Side-chain replacements in a nanobody against a Streptosporangiales EF-hand domain-containing protein

The site on this EF-hand domain-containing protein from Streptosporangiales poses a mixed chemical problem. Aromatic and aliphatic side chains lie among acidic and basic ones, so a binder must cover nonpolar surface without leaving buried charges unpaired. All structures and effects here are computed rather than measured, with each comparison resting on a score for the predicted interface.

Target sequence: MTFTLLVWHEPAPISREQAAGTDLAGLAPGPAVAAFADEFGKLRPEAAPEVVEDRYARVTLAPENVDELSTEVFALARAHGLVCWDPERELVHNPGPAGVYEGMQLHTGDGLIVLDPDLGLIRDALARLGPGNPFAALVVFGRHFVQASPEEGGFELEYKDSVKGVLYRTHVGDVAEVQRAFQEYAMDGRGFLERHDWAEV

Starting nanobody: QVQLQESGGGLVQAGGSLRLSCAASGSTISKSLVGWYRQAPGKQRELVAVIFGGLTLTADSVKGRFTISRDNAKNTVYLQMDSLRPEDTAVYYCNALVSGRIVRDYWGQGTQVTVSS

Here is the predicted structure of the unmutated complex.
Amino acid sequence: MTFTLLVWHEPAPISREQAAGTDLAGLAPGPAVAAFADEFGKLRPEAAPEVVEDRYARVTLAPENVDELSTEVFALARAHGLVCWDPERELVHNPGPAGVYEGMQLHTGDGLIVLDPDLGLIRDALARLGPGNPFAALVVFGRHFVQASPEEGGFELEYKDSVKGVLYRTHVGDVAEVQRAFQEYAMDGRGFLERHDWAEV
Amino acid sequence: QVQLQESGGGLVQAGGSLRLSCAASGSTISKSLVGWYRQAPGKQRELVAVIFGGLTLTADSVKGRFTISRDNAKNTVYLQMDSLRPEDTAVYYCNALVSGRIVRDYWGQGTQVTVSS
């Protein structure tokens, strides 16, 4: 069993639907894909990317390493201004737009870890919450995080102030409210704290 | 219950080296976000370094001198501190974001590092 990630150039952010429908053979060749592949291949020779006509790269990962190496692929693709398509999760990683916190991380219950996630990816990842993916967290390490998990009637939404050690919790009925809160948080907004009945835990 | 235990602090001359350890119990931290903060007297706690997956982030003030690493077999994260300076004197705290069915964060008790001139 192997996992495949696809990396290519887009001039602007794309939706997950656009990524899924991309005609890879029709992409224009360019230097960024080969540069990404050369750099990742030196870092991880065991998972050296396959570059197809300078149009896209295919990265094949063994199951035992997929979570760790995927995180590295996402970060390096972003550094080269490239999109990364994860067909297993049906998620696209765009180089941007990202939130305002350098080093912010998205974590999910099914093992996704993304450094500096774009706002579209945050929205799409939250739509995947469910039994096999029991949480998503958007984290500024050591400072604060937001977390969501499915529960009866909707979602538990948490905000942690890690410096003060205070945890706040609420319930929201719709994933759209979770998506809104996470994107606000990514942009240093706290409007979600004013919209719901929060309790200190 | 997850517990984090720092060790390896002490008194060292400027230019010297120390290796701090953060040993975790109660959960495996191999896939967790783990890092180090430090707090000097009268100052705010500041990030030193963090490791997650195969990536690391290191504060500019210690870049090139401090290296964070992980030993999954020992469930332990290390901070190698080289070329120590008096301004590195602080209590160093391990911090972890641990994922289970939900995410929780934990802090260690801290270990003192004192760098004499």

Numbering is sequential along each chain, not by an antibody scheme. Initially, binder L33, Y37, L47, V50 and N95 surround target loop residue F141. CDR2 meets a target helix and nearby strands, while CDR3 lies across the strands bearing F145 and K160. Each design is made from the parent sequence, meaning the best so far, and compared with it.

1. G54T, in CDR2, is far inferior by the score. The glycine grazes target R44, E68 and E72, whereas threonine hydrogen-bonds to R44 and E72. However, binder L47 loses target F141, and binder L97 and V103 lose target F145, suggesting that the new bonds come at the expense of nonpolar packing.

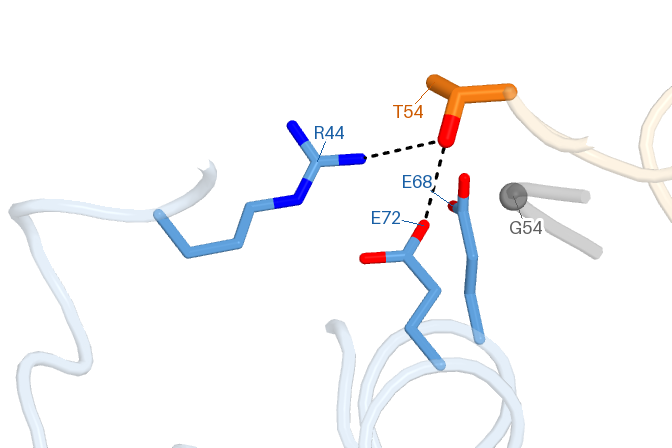
G54T beside target R44, E68 and E72, with the old residue gray, the new one orange and target residues blue. In every panel, a dashed line is a polar contact in that particular model; a bond that most other predictions lack is treated as absent in the text.

2. The CDR2 replacement V50L also gives a far inferior design. Both side chains contact target F141, but the longer leucine may crowd it. Although CDR2 gains contacts with target E68 and E72, the same aromatic packing is lost as in design 1, and binder D60 approaches the like-charged target E102.

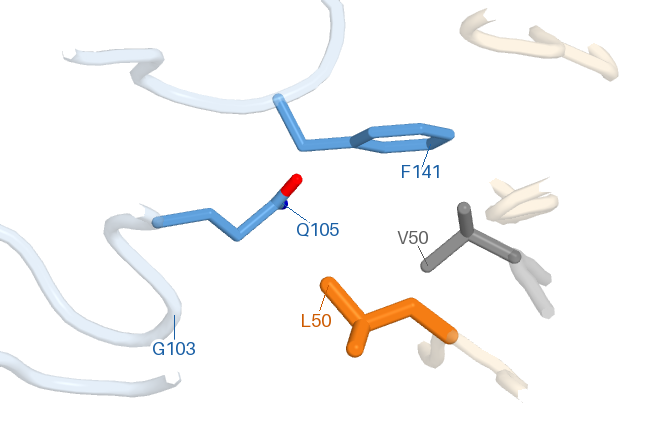
V50L with target G103, Q105 and F141.

3. L33K/V103I scores as markedly inferior. In CDR1, lysine keeps target Q105 and F141 but loses H107. In CDR3, isoleucine trades target F145 for H107 and retains the backbone hydrogen bond to Q147. A charge beside F141 could be costly, but neither replacement is tested alone.

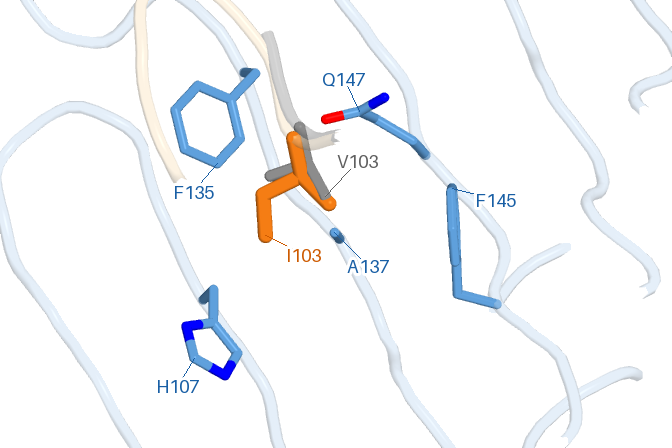
V103I with target H107, F135, A137, F145 and Q147.

4. With L97V in CDR3, the design is inferior to the parent sequence. Valine retains target H107 and V139 but contacts F141 instead of F145. Binder V103 and D105 also leave target F145, so the reach of leucine may help seat the loop on that ring.

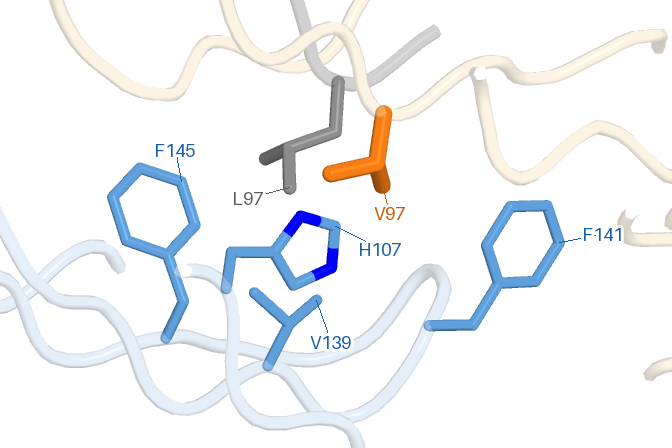
L97V with target H107, V139, F141 and F145.

5. D105S, in CDR3, is far inferior. Aspartate rests against target F145, forms a salt bridge with K160 and hydrogen-bonds to S162. The serine design cannot be placed reliably on the target, so loss of the charge pair is only a plausible explanation.

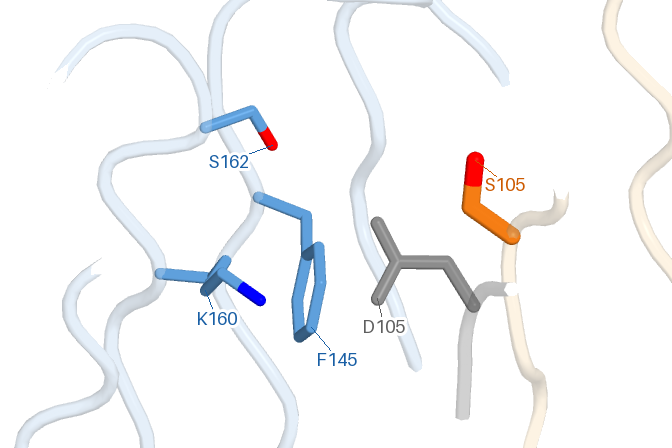
D105S with target F145, K160 and S162.

6. G53F, in CDR2, is superior by the score and enters the parent sequence. Glycine only brushes target E68, while phenylalanine lies against D67, E68 and I113, and binder F52 gains target H107. The benefit probably comes from covering surface that glycine leaves open.

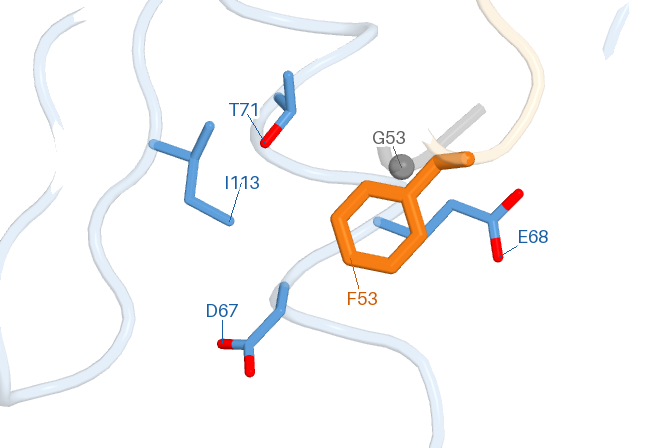
G53F with target D67, E68, T71 and I113.

7. L57R leaves the score essentially unchanged and is not retained. This CDR2 leucine has no persistent target contact, and arginine only skims target E102 and G103, forming no salt bridge.

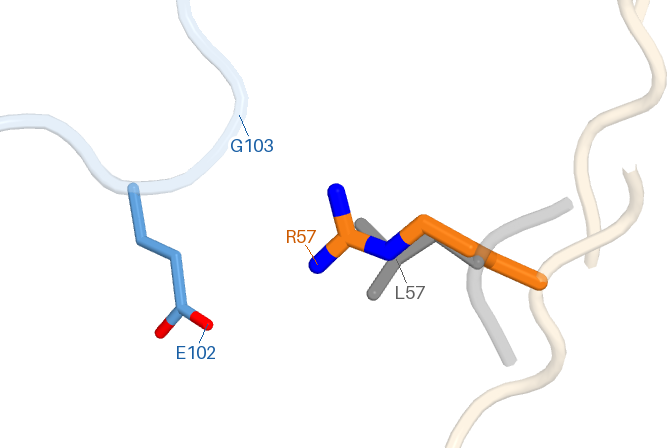
L57R with target E102 and G103.

8. The pair F52L/D105S is greatly inferior. In CDR2, position 52 exchanges target T71, H107 and I113 for Q105, while serine keeps none of the aspartate's contacts. The nanobody shifts, and its R104 loses a salt bridge to target E158. Given design 5, D105S may suffice to explain the decline.

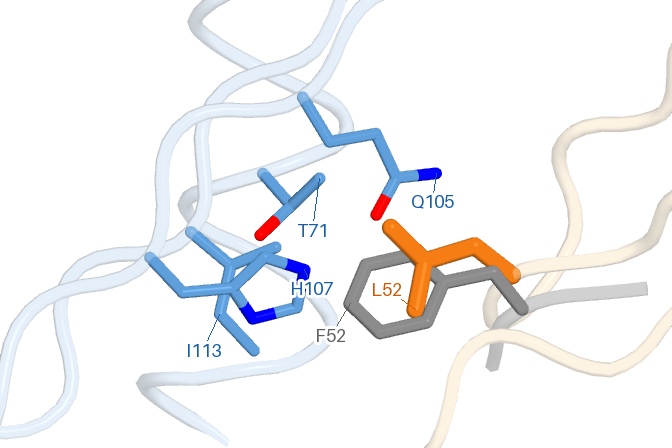
F52L with target T71, Q105, H107 and I113.

9. T58Y, in CDR2, is comparable to the parent sequence, which stays as it is. Neither residue consistently reaches the target, so the added ring presumably has nothing to cover.

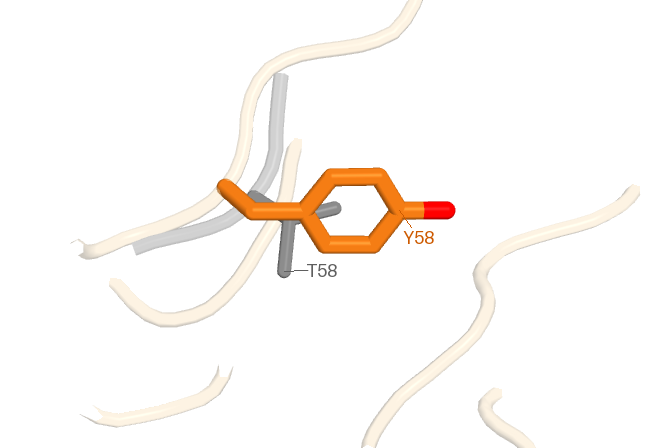
T58Y, with no target residue near enough to draw.

10. By the score, I102R in CDR3 is superior, and it is carried forward. Isoleucine makes marginal contact with target F135, Q147 and S149. Arginine lies along Q147 and forms salt bridges with target E156 and E158, which apparently outweigh its proximity to the positive target R169. Binder F52 also trades target H107 for Q105 and L115, and binder F53 gains target T71.

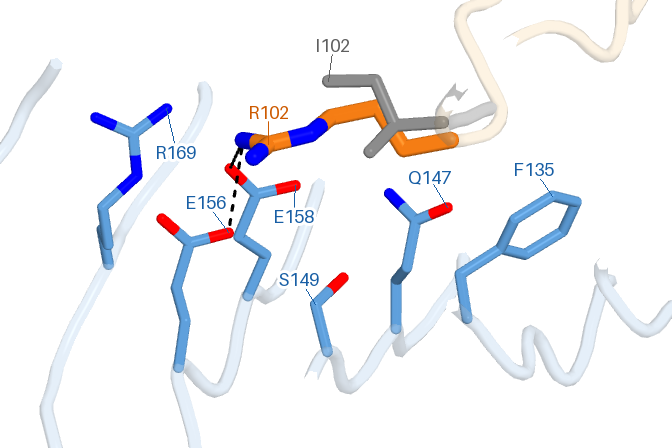
I102R with target F135, Q147, S149, E156, E158 and R169.

11. R101K makes no appreciable difference and is not kept. Both basic side chains at this CDR3 position only graze target P134 and F135, consistent with a peripheral role.

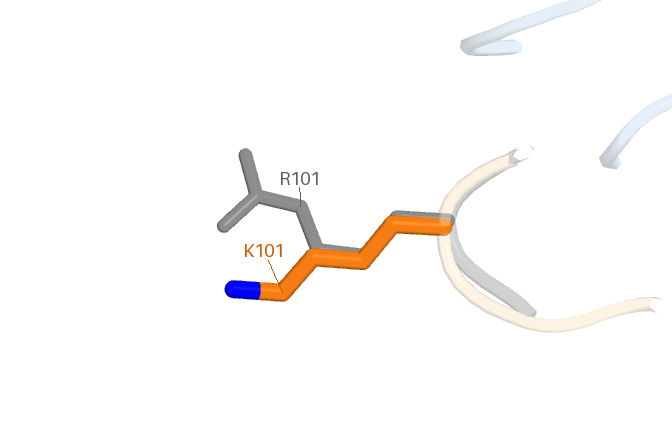
R101K, with no target residue near enough to draw.

12. D105P yields a far inferior design. Proline gives up the contacts with target F145, K160 and S162, and CDR2 packing rearranges. Its ring may constrain the backbone, but what it shares with serine is the absence of a carboxylate to pair with K160.

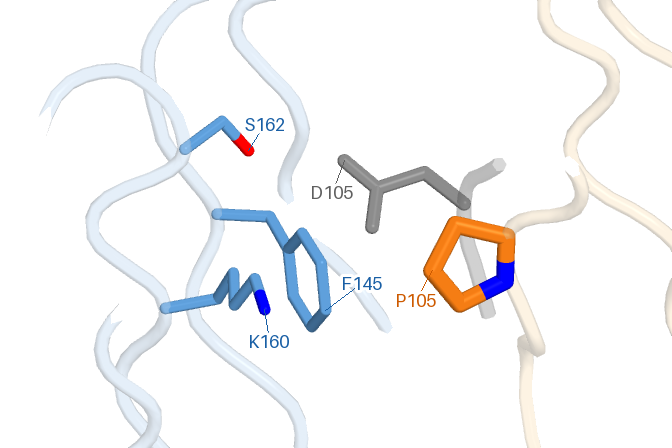
D105P with target F145, K160 and S162.

13. L55Y/L97N is far inferior by the score. In CDR2, position 55 moves from target E72 to L115. Asparagine at 97 abandons target H107, V139 and F145 for F141. A polar amide probably suits this largely nonpolar patch poorly, although the tyrosine may also contribute.

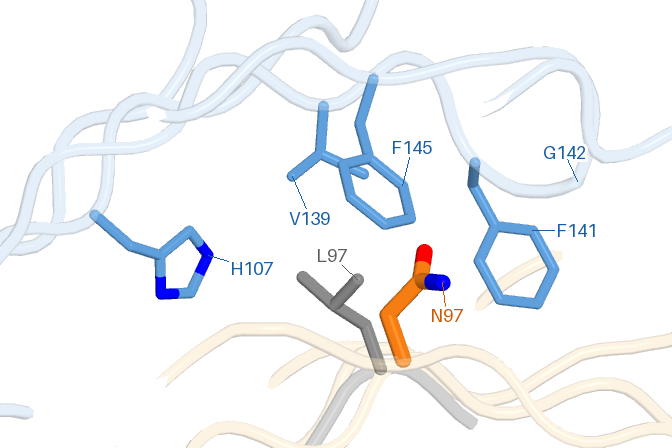
L97N with target H107, V139, F141, G142 and F145.

14. L33T/F53A is superior, and both replacements join the parent sequence. Threonine preserves packing against target Q105 and F141 and adds a hydrogen bond to Q105. Alanine keeps target E68 and T71 while releasing D67 and I113. The new bond may help, and a methyl group may be enough against the helix, but the two effects cannot be separated.

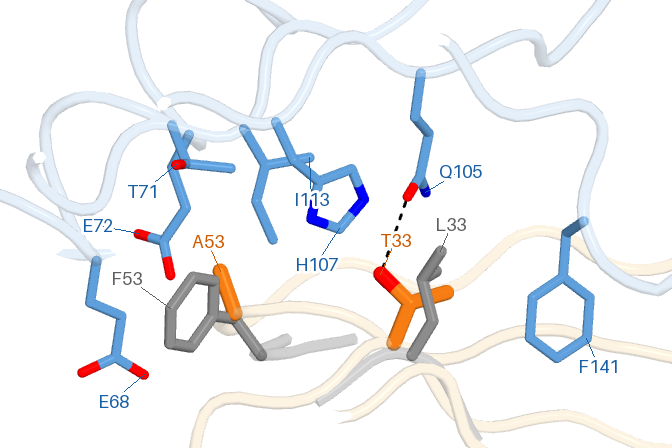
L33T/F53A with target E68, T71, E72, Q105, H107, I113 and F141.

15. R101M scores about level with the parent sequence and is not adopted. Methionine settles against target P134, which arginine only brushes. Any gain may be offset as binder A53 loses target E68 and binder R102 loses its salt bridge to target E158.

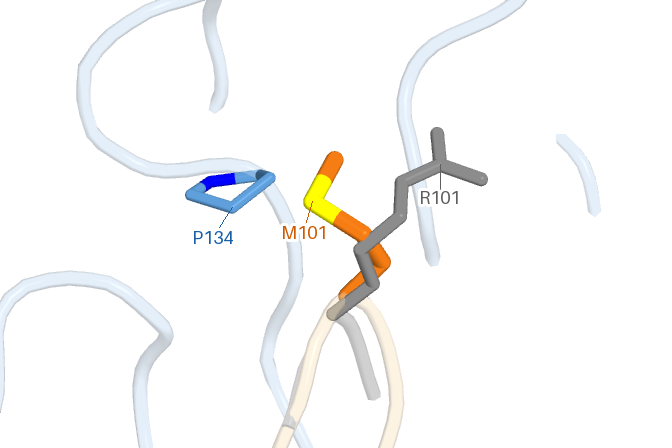
R101M with target P134.

16. Combined as G35L/L97N, two replacements give a greatly inferior design. Leucine in CDR1 reaches target F141, which glycine scarcely meets, and asparagine again exchanges target H107, V139 and F145 for F141. Binder Y37, L47 and V50 all lose their packing against F141, suggesting a disrupted pocket, though the share of each replacement is unknown.

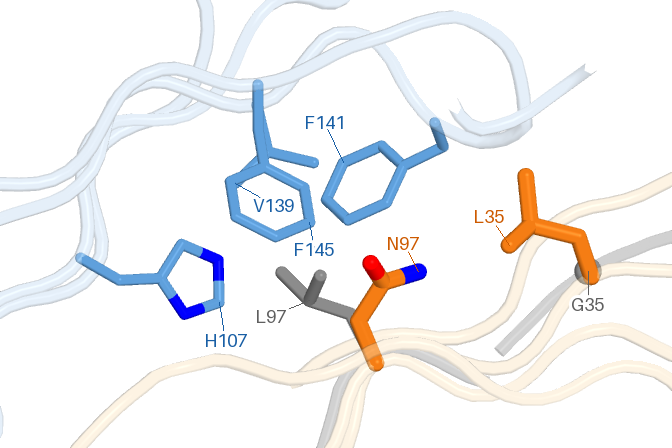
G35L/L97N with target H107, V139, F141 and F145.

17. F52I is roughly equivalent by the score, and the parent sequence keeps phenylalanine. Isoleucine contacts target Q105 in place of T71, I113 and L115. The contacts do not explain why this loss is tolerated.

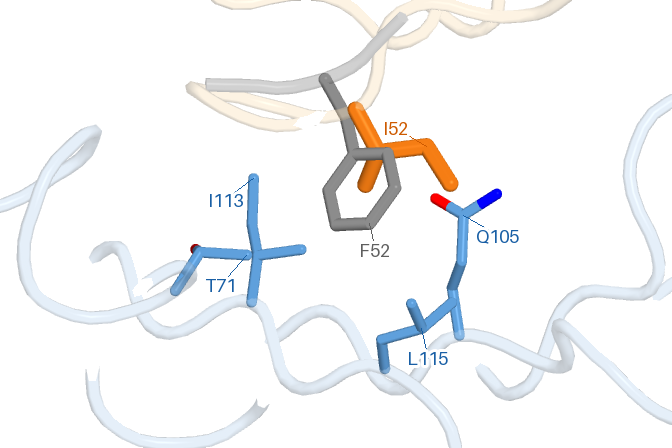
F52I with target T71, Q105, I113 and L115.

18. G35S is inferior to the parent sequence. Serine, like glycine, hardly contacts target F141, yet binder L47 and V50 lose that ring and binder F52 loses target I113. New contacts from binder A53 to target E72 and binder L97 to target F141 evidently do not compensate. Even a small side chain may disturb this pocket.

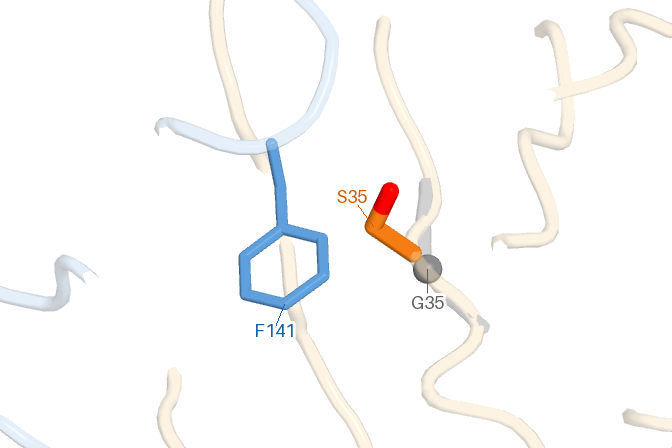
G35S with target F141.

The best overall is design 14, which carries L33T/G53A/I102R relative to the starting nanobody. It is far superior to the start by the score, and its interface is predicted with confidence.

Final sequence: QVQLQESGGGLVQAGGSLRLSCAASGSTISKSTVGWYRQAPGKQRELVAVIFAGLTLTADSVKGRFTISRDNAKNTVYLQMDSLRPEDTAVYYCNALVSGRRVRDYWGQGTQVTVSS

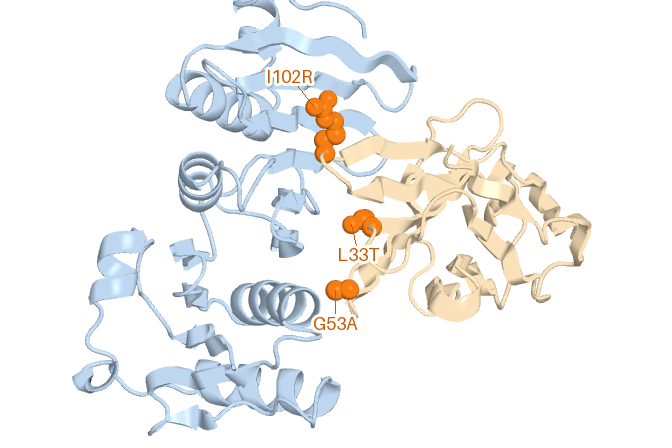
The final complex, with the target pale blue, the binder pale orange and the side chains changed by L33T/G53A/I102R as orange spheres.

The predictions favor a binder that encloses target F141 and covers target F145. Binder T33, Y37, L47, V50 and N95 surround the first ring, with glycine preferred at 35 and valine over leucine at 50. The second ring is met by the aliphatic binder residues L97 and V103. Beside it, complementary charges are favored: binder D105 for target K160, and binder R102 and R104 for the acidic patch of target E156 and E158.

Near target Q105 and the helix, the favored combination is a small hydrogen-bonding residue at binder position 33 with alanine at 53, alongside glycine at 54 and either phenylalanine or isoleucine at 52. Binder positions 57, 58 and 101 tolerate the replacements tried, without benefit. The predictions argue against removing the carboxylate at 105, placing a shorter or polar side chain at 97, and adding bulk at 35, 50 or 54, even when new contacts form.